# Interface review of a minibinder for fatty acid-binding protein 1

The target was fatty acid-binding protein 1 from Manduca sexta.

Target sequence: MAYLGKVYKFDREENFDGFLKSIGLSEEQVQKYLQYKPSSQLVKEGDKYKYISVSSDGTKETVFESGVETDDVVQGGLPIKTTYTVDGNTVTQVVNSAQGSATFKREYNGDELKVTITSSEWDGVAYRYYKA

Starting binder sequence: MSAEERRRAFDELLRRLEEAIDRRGGGGFLLTEAQFFFFVLDLGRMQRLNTSDEEEYERYARIARNILRELQ

Folding the sequences together gives this model.
């Protein structure tokens, strides 16, 4: 799989501001949170994968097996359950929490990564694009 | 604590949280994209929180305080 080990840097997004507005954030807050622009890398180590996210604040790593639900937390200690499914050049992450669900479909195509985001909490669709 | 007191206390927590987030800027989160999504979803909920519900108040007040500690 050609995308393994490549570092994908945030490039642009479409309609993620629409999501941020839908949850009641002010325009000032929307502009602030649109500055979240990490780099991502997916590596395979044996039978497991490691998802690596790099932001200005450091590196976050998550280990997973395809199709196996795991526990995680978000900032503030909110528990979530997440499942990554690896299918060729598509890595789909489904997240469930008490506050709702979301799906992150990651489509790798050469040096491009397209992330499609949907949620139970919003009727729209957002896209975030990364380049290697 | 009265419902009015909970409302005032929670509004102060949100003010402090916004200040702490502003000091770091919007892009300085040690979170994956999915974790970031749920973090901002939760922020939206905190802004709309019904503080007359004591259990929800205590839950989100604890979450807000935890976030404040993590951002320092």
């Amino acid at each position: 799989m050609a995308y393994l080990g490549k570092v994908y840097k945030f490039d642009r997004e479409e309609n993620f501001d629409g999501f941020l507005k839908s949850i009641g954030l002010s325009e000032e807050q929307v502009q602030k949170y649109l500055q979240y622009k990490p780099s991502s890398q997916l590596v395979k180590e044996g039978d497991k994968y490691k998802y690596i996210s790099v932001s200005s604040d450091g590196t976050k790593e998550t280990v997973f097996e395809s199709g196996v639900e795991t526990d995680d937390v978000v900032q503030g200690g909110l528990p979530i359950k997440t499942t990554y499914t690896v299918d060729g050049n598509t890595v789909t992450q489904v997240v469930n929490s008490a506050q709702g669900s979301a799906t992150f479909k990651r489509e790798y195509n050469g040096d491009e990564l397209k992330v499609t985001i949907t949620s139970s909490e919003w009727d729209g669709v957002a896209y975030r694009y990364y380049k290697a | 604590m009265s419902a009015e007191e909970r409302r005032r206390a929670f509004d102060e927590l949100l003010r402090r949280l916004e200040e702490a987030i502003d000091r770091r800027g919007g892009g300085g989160f040690l979170l994956t994209e999915a974790q970031f999504f749920f973090f901002v979803l939760d922020l939206g909920r905190m802004q709309r929180l019904n503080t007359s519900d004591e259990e929800e108040y205590e839950r989100y007040a604890r979450i807000a305080r935890n976030i404040l500690r993590e951002l320092q």

All structures and binding effects here were predicted from modelled interfaces, not measured.

## The start of binder helix 2

The first mutant, E33W with L71H, was predicted to bind less strongly than the starting design, which remained the current lead. Binder E33 had formed a salt bridge with target R128 and hydrogen bonds with target Y36 and Y130. Tryptophan gave these up and lay against target F16, Y36, F104, I117 and R128. Position 71 only grazed the target with either residue, so the likelier cause was a bulky ring displacing a well-paired charge.

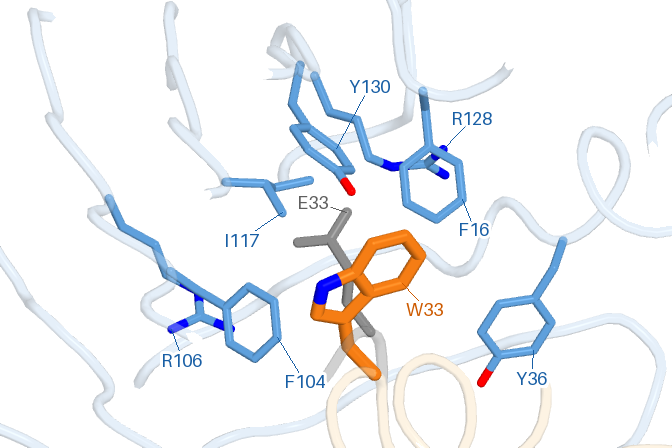
E33W is shown near target F16, F104, R128 and Y130, with the old side chain gray, the new one orange and target residues blue. The close-ups each come from a single predicted structure, whose polar contacts are dashed; a bond that most other predictions lack is treated as absent in the text.

Modelled binding after L31S and Y60T moved neither up nor down, and the current lead stayed. The backbone hydrogen bond of binder residue 31 switched from target Y36 to S53, and its contact with target Q75 disappeared. In helix 3, T60 lost the tyrosine's hydrogen bond to target Q99. New bonds from the binder loop to target S56 may have compensated.

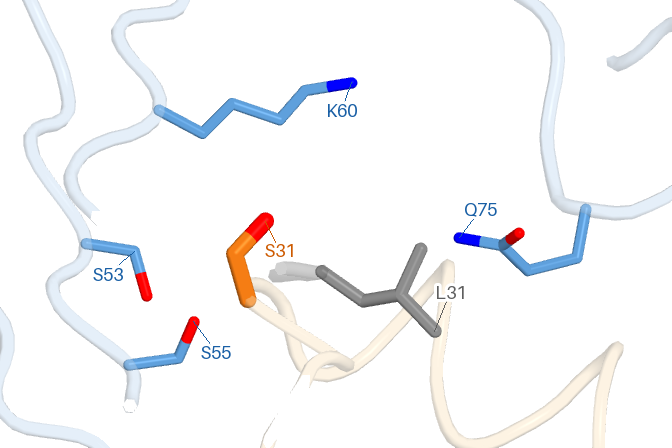
L31S is shown with target S53, S55, K60 and Q75.

With Q35E and F36H, predicted binding came out stronger, and this mutant became the current lead. Binder Q35 had touched target V74 and bonded to the V73 backbone, whereas glutamate formed a salt bridge with target K60 and a hydrogen bond with Q75. Binder H36 kept the ring contacts with target F16 and Y36 and added a hydrogen bond to the target Y33 backbone. Both new polar groups found partners, so either could have contributed.

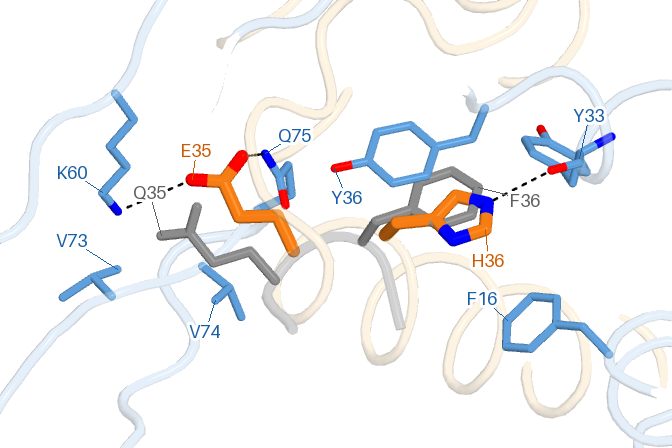
Q35E and F36H are shown with target F16, Y33, Y36, K60 and Q75.

## The surface around target Q75

For I67Y with E70S, both in helix 3, the prediction was no real change, and neither was kept. Tyrosine covered target Q75 and G76 as isoleucine had, adding a hydrogen bond to the Q75 backbone. Serine exchanged the glutamate's bonds to the target G76 and G77 backbone for one to Q75, while binder E35 lost its own bond to Q75. The gains and losses plausibly cancelled.

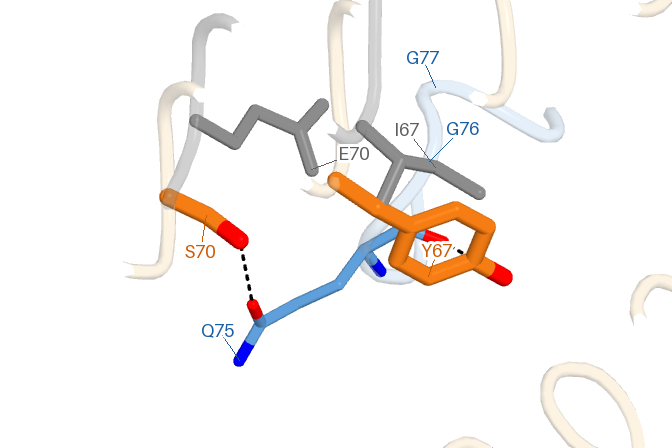
I67Y and E70S are shown with target Q75, G76 and G77.

Swapping in E35Q and I67R gave a weaker predicted binder than the current lead. Glutamine bonded to target D72 and the V73 backbone but lacked the salt bridge to K60. Binder R67 stayed against target Q75 and G76 and bonded to the Q75 backbone, much as the tolerated tyrosine had. That resemblance pointed toward position 35 as the cause, though it did not clear the arginine.

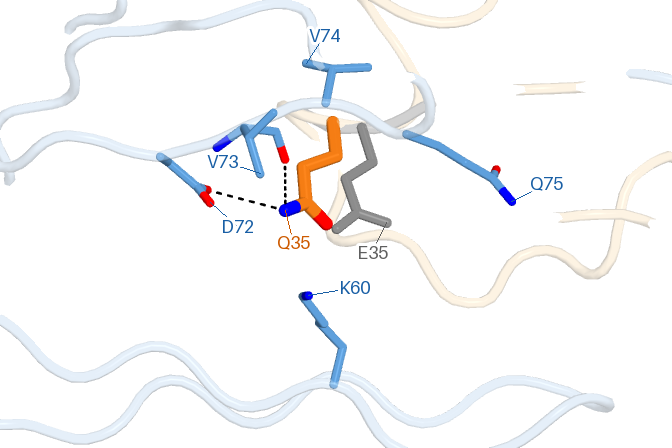
E35Q is shown with target K60, D72, V73 and Q75.

Mutated by E35S and L43V, the binder was expected to bind about as strongly as the current lead, which was retained. Serine also lost the salt bridge to target K60, but rested against V74 and Q75 and bonded to the Q75 backbone. The shorter binder V43 largely withdrew from target L25 and Y33. The salt bridge therefore seemed dispensable, perhaps provided that residue 35 still bonded to Q75.

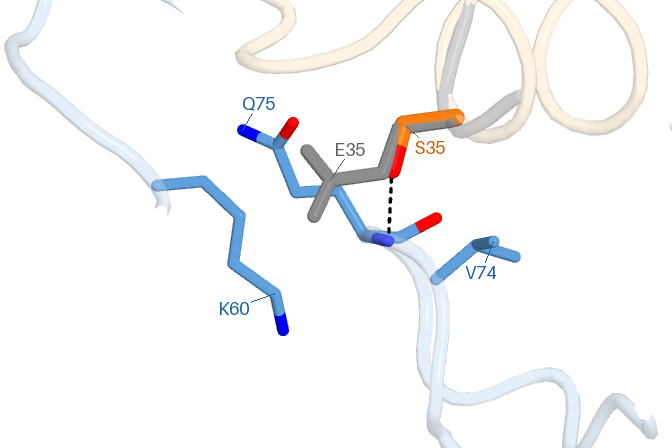
E35S is shown with target K60, V74 and Q75.

After F38S and I67Q, computed binding moved downward from the current lead. Binder F38, in helix 2, had spread across target V95, G100, S101 and A102, a strand surface that serine scarcely reached. Binder residue 67 shifted from target Q75 and G76 to G76 and G77. Lost hydrophobic burial at 38 was a reasonable explanation, although neither mutation was tried alone.

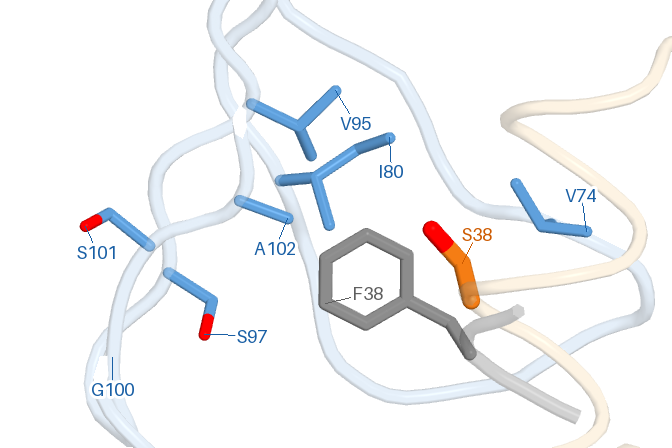
F38S is shown with target V74, I80, V95, G100, S101 and A102.

## The junction of the binder loop and helix 2

With G28R and E35T, modelled binding came out weaker than for the current lead. Binder G28 had made backbone hydrogen bonds with target S55 and D57, whereas arginine bonded to S56 and leaned on target Q35. Binder T35 touched target V74 but bonded to neither K60 nor Q75. Similar loop bonds had been lost without penalty in the E35S mutant, which cast some suspicion on the threonine.

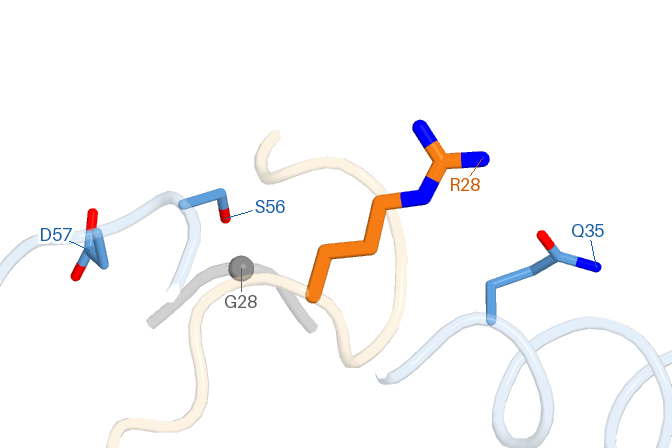
G28R is shown with target Q35, S56 and D57.

The forecast for E33D with H36F was essentially unchanged binding, so the current lead stood. Aspartate formed a salt bridge with target R106 in place of R128, and a hydrogen bond with target Y51 in place of Y130. Binder F36 lost the histidine's hydrogen bond but sat against target F16, Y33 and Y36. The pocket apparently accepted either acid at 33 and either ring at 36, unless opposing effects were hidden in the pair.

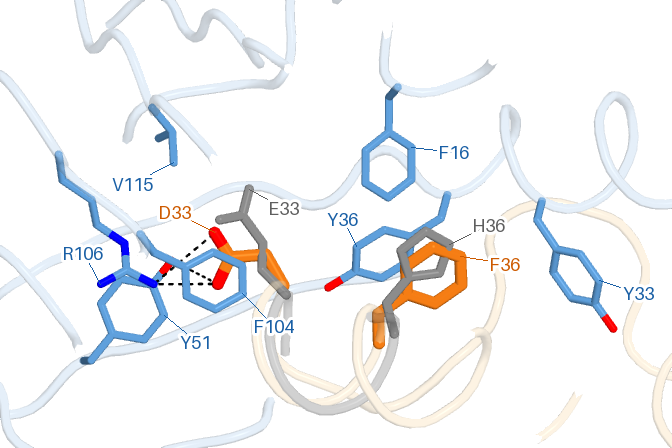
E33D and H36F are shown with target F16, Y33, Y36, Y51 and R106.

## Target Q99 and the cavity walls

Swapping in R45K and R59F produced a slightly stronger predicted binder, and both were carried forward. Binder K45 reproduced the arginine's contacts with target Q99 and its salt bridge with E121. In helix 3, R59 had hardly reached the target, whereas phenylalanine settled against target L78 and Q99. That added packing may have supplied the small gain.

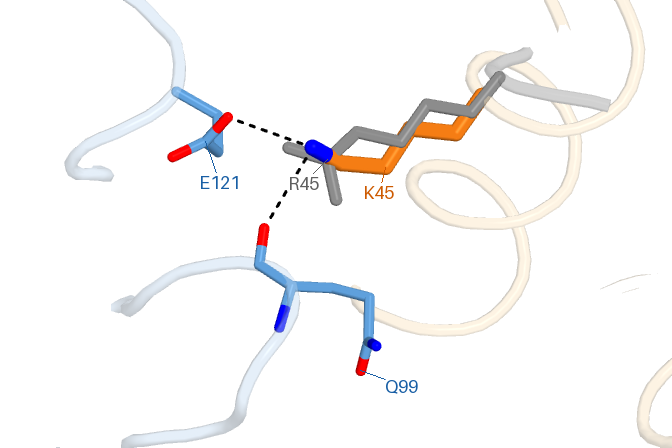
R45K is shown with target Q99 and E121.

Once given F37I and I63T, the binder was predicted to bind less strongly than the new lead. Binder F37 had nested among target F16, F19, A102, F104, I117 and S119, and isoleucine reached only the phenylalanines. Binder T63 kept target L78 but lost G76. Both side chains had shrunk, suggesting that the interface was less completely filled.

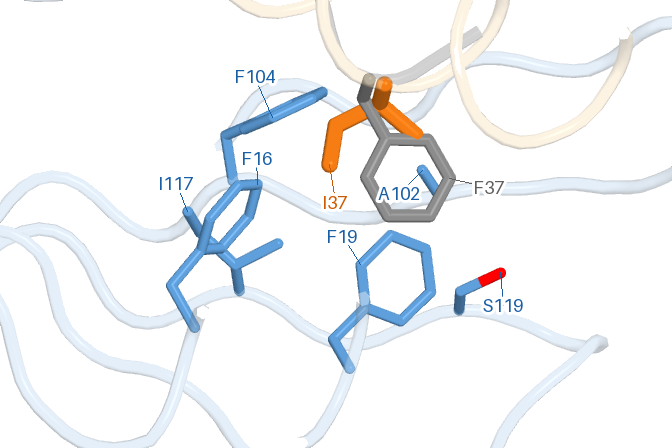
F37I is shown with target F16, F19, A102, F104, I117 and S119.

Modelled binding after E35Y and H36I fell far below that of the current lead. Tyrosine made hydrogen bonds with target K60, D72 and the V73 backbone, but gave up the salt bridge and the contacts with Q75. Binder I36 stayed among target F16, Y33 and Y36 without the histidine's hydrogen bond. The contacts did not explain so large a drop, though bulk at 35 or the missing ring at 36 may have spoiled the fit.

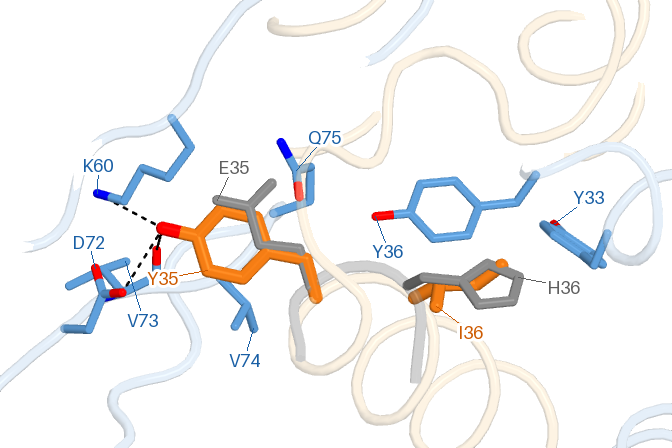
E35Y and H36I are shown with target Y33, Y36, K60, D72 and Q75.

With F37I and V40Y, predicted binding came out far weaker than for the current lead. Binder I37 again lost target A102 and S119. Binder V40 had fitted against L20, I23 and Y33 on the target's helices, while tyrosine traded I23 for F16 and bonded to the Y33 backbone. The drop exceeded that of the earlier F37I mutant, hinting that tyrosine was too large for this nonpolar patch.

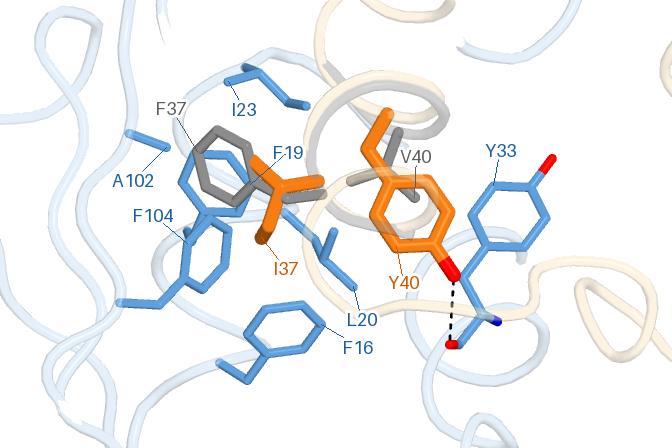
F37I and V40Y are shown with target F16, F19, L20, I23, Y33 and F104.

## The binder loop and target Y36

For G28F with E33F, the prediction was far worse binding than for the current lead. The mutant could not be placed reliably on the target, so its contacts were uncertain. Binder G28 had bonded to target S55 and D57, and binder E33 had paired with target R106 and R128. Removing that acid probably hurt, as with E33W, and replacing a flexible glycine may have added strain.

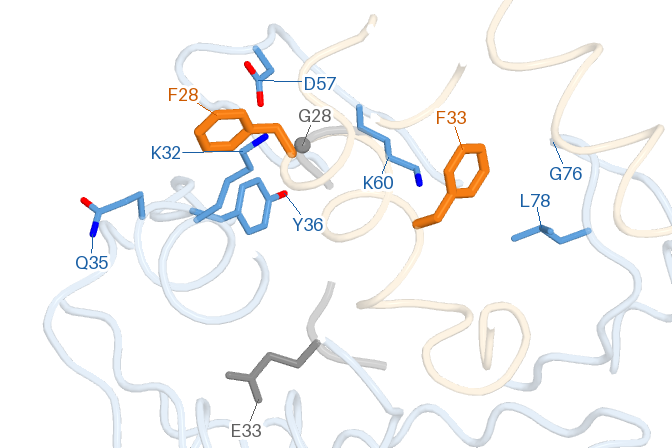
E33F and G28F are shown with the old binder laid onto the new pose, alongside target K32, Q35, Y36, D57 and K60.

Swapping in G27V and I67M yielded a stronger predicted binder, which became the current lead. Binder G27 had only brushed target Y36, whereas valine nestled against target K32, Y33, Q35 and Y36. Binder M67 kept target Q75 but lost G76. New nonpolar contact from the loop was the more visible explanation, although the two mutations were not separated.

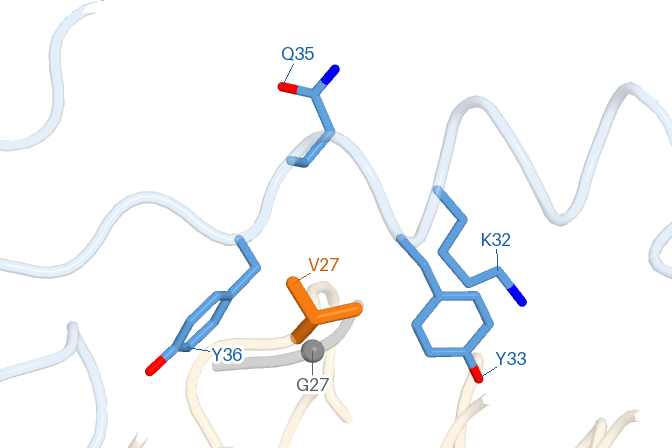
G27V is shown with target K32, Y33, Q35 and Y36.

## The whole interface

The best design overall carried G27V, Q35E, F36H, R45K, R59F and I67M. It had a confidently modelled interface and was predicted to bind far better than the starting design.

Final binder sequence: MSAEERRRAFDELLRRLEEAIDRRGGVGFLLTEAEHFFFVLDLGKMQRLNTSDEEEYEFYARIARNMLRELQ

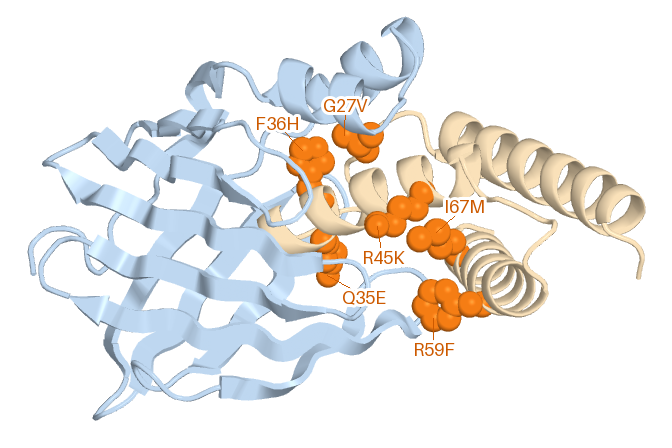
The final complex is shown with the target pale blue, the binder pale orange and the side chains that differ from the start as orange spheres.

The predictions favored an interface carried by binder helix 2, although paired mutations made each preference an inference. They favored an acid at 33 facing target R106 or R128, and glutamate at 35 between target K60 and Q75, with serine tolerated. Histidine or phenylalanine suited 36, phenylalanines at 37 and 38 filled the hydrophobic cavity, and a compact valine suited 40. Around this core, the best models had valine at 27 beside glycine at 28, with a possible small benefit from phenylalanine at 59. Binder positions 31, 43, 45, 60, 67 and 70 each accepted at least one substitution.

The predictions disfavored mutants with aromatic residues at 33, side chains at 35 that did not bond to target Q75, isoleucine at 36, smaller residues at 37 or 38, and bulky ones at 28 or 40.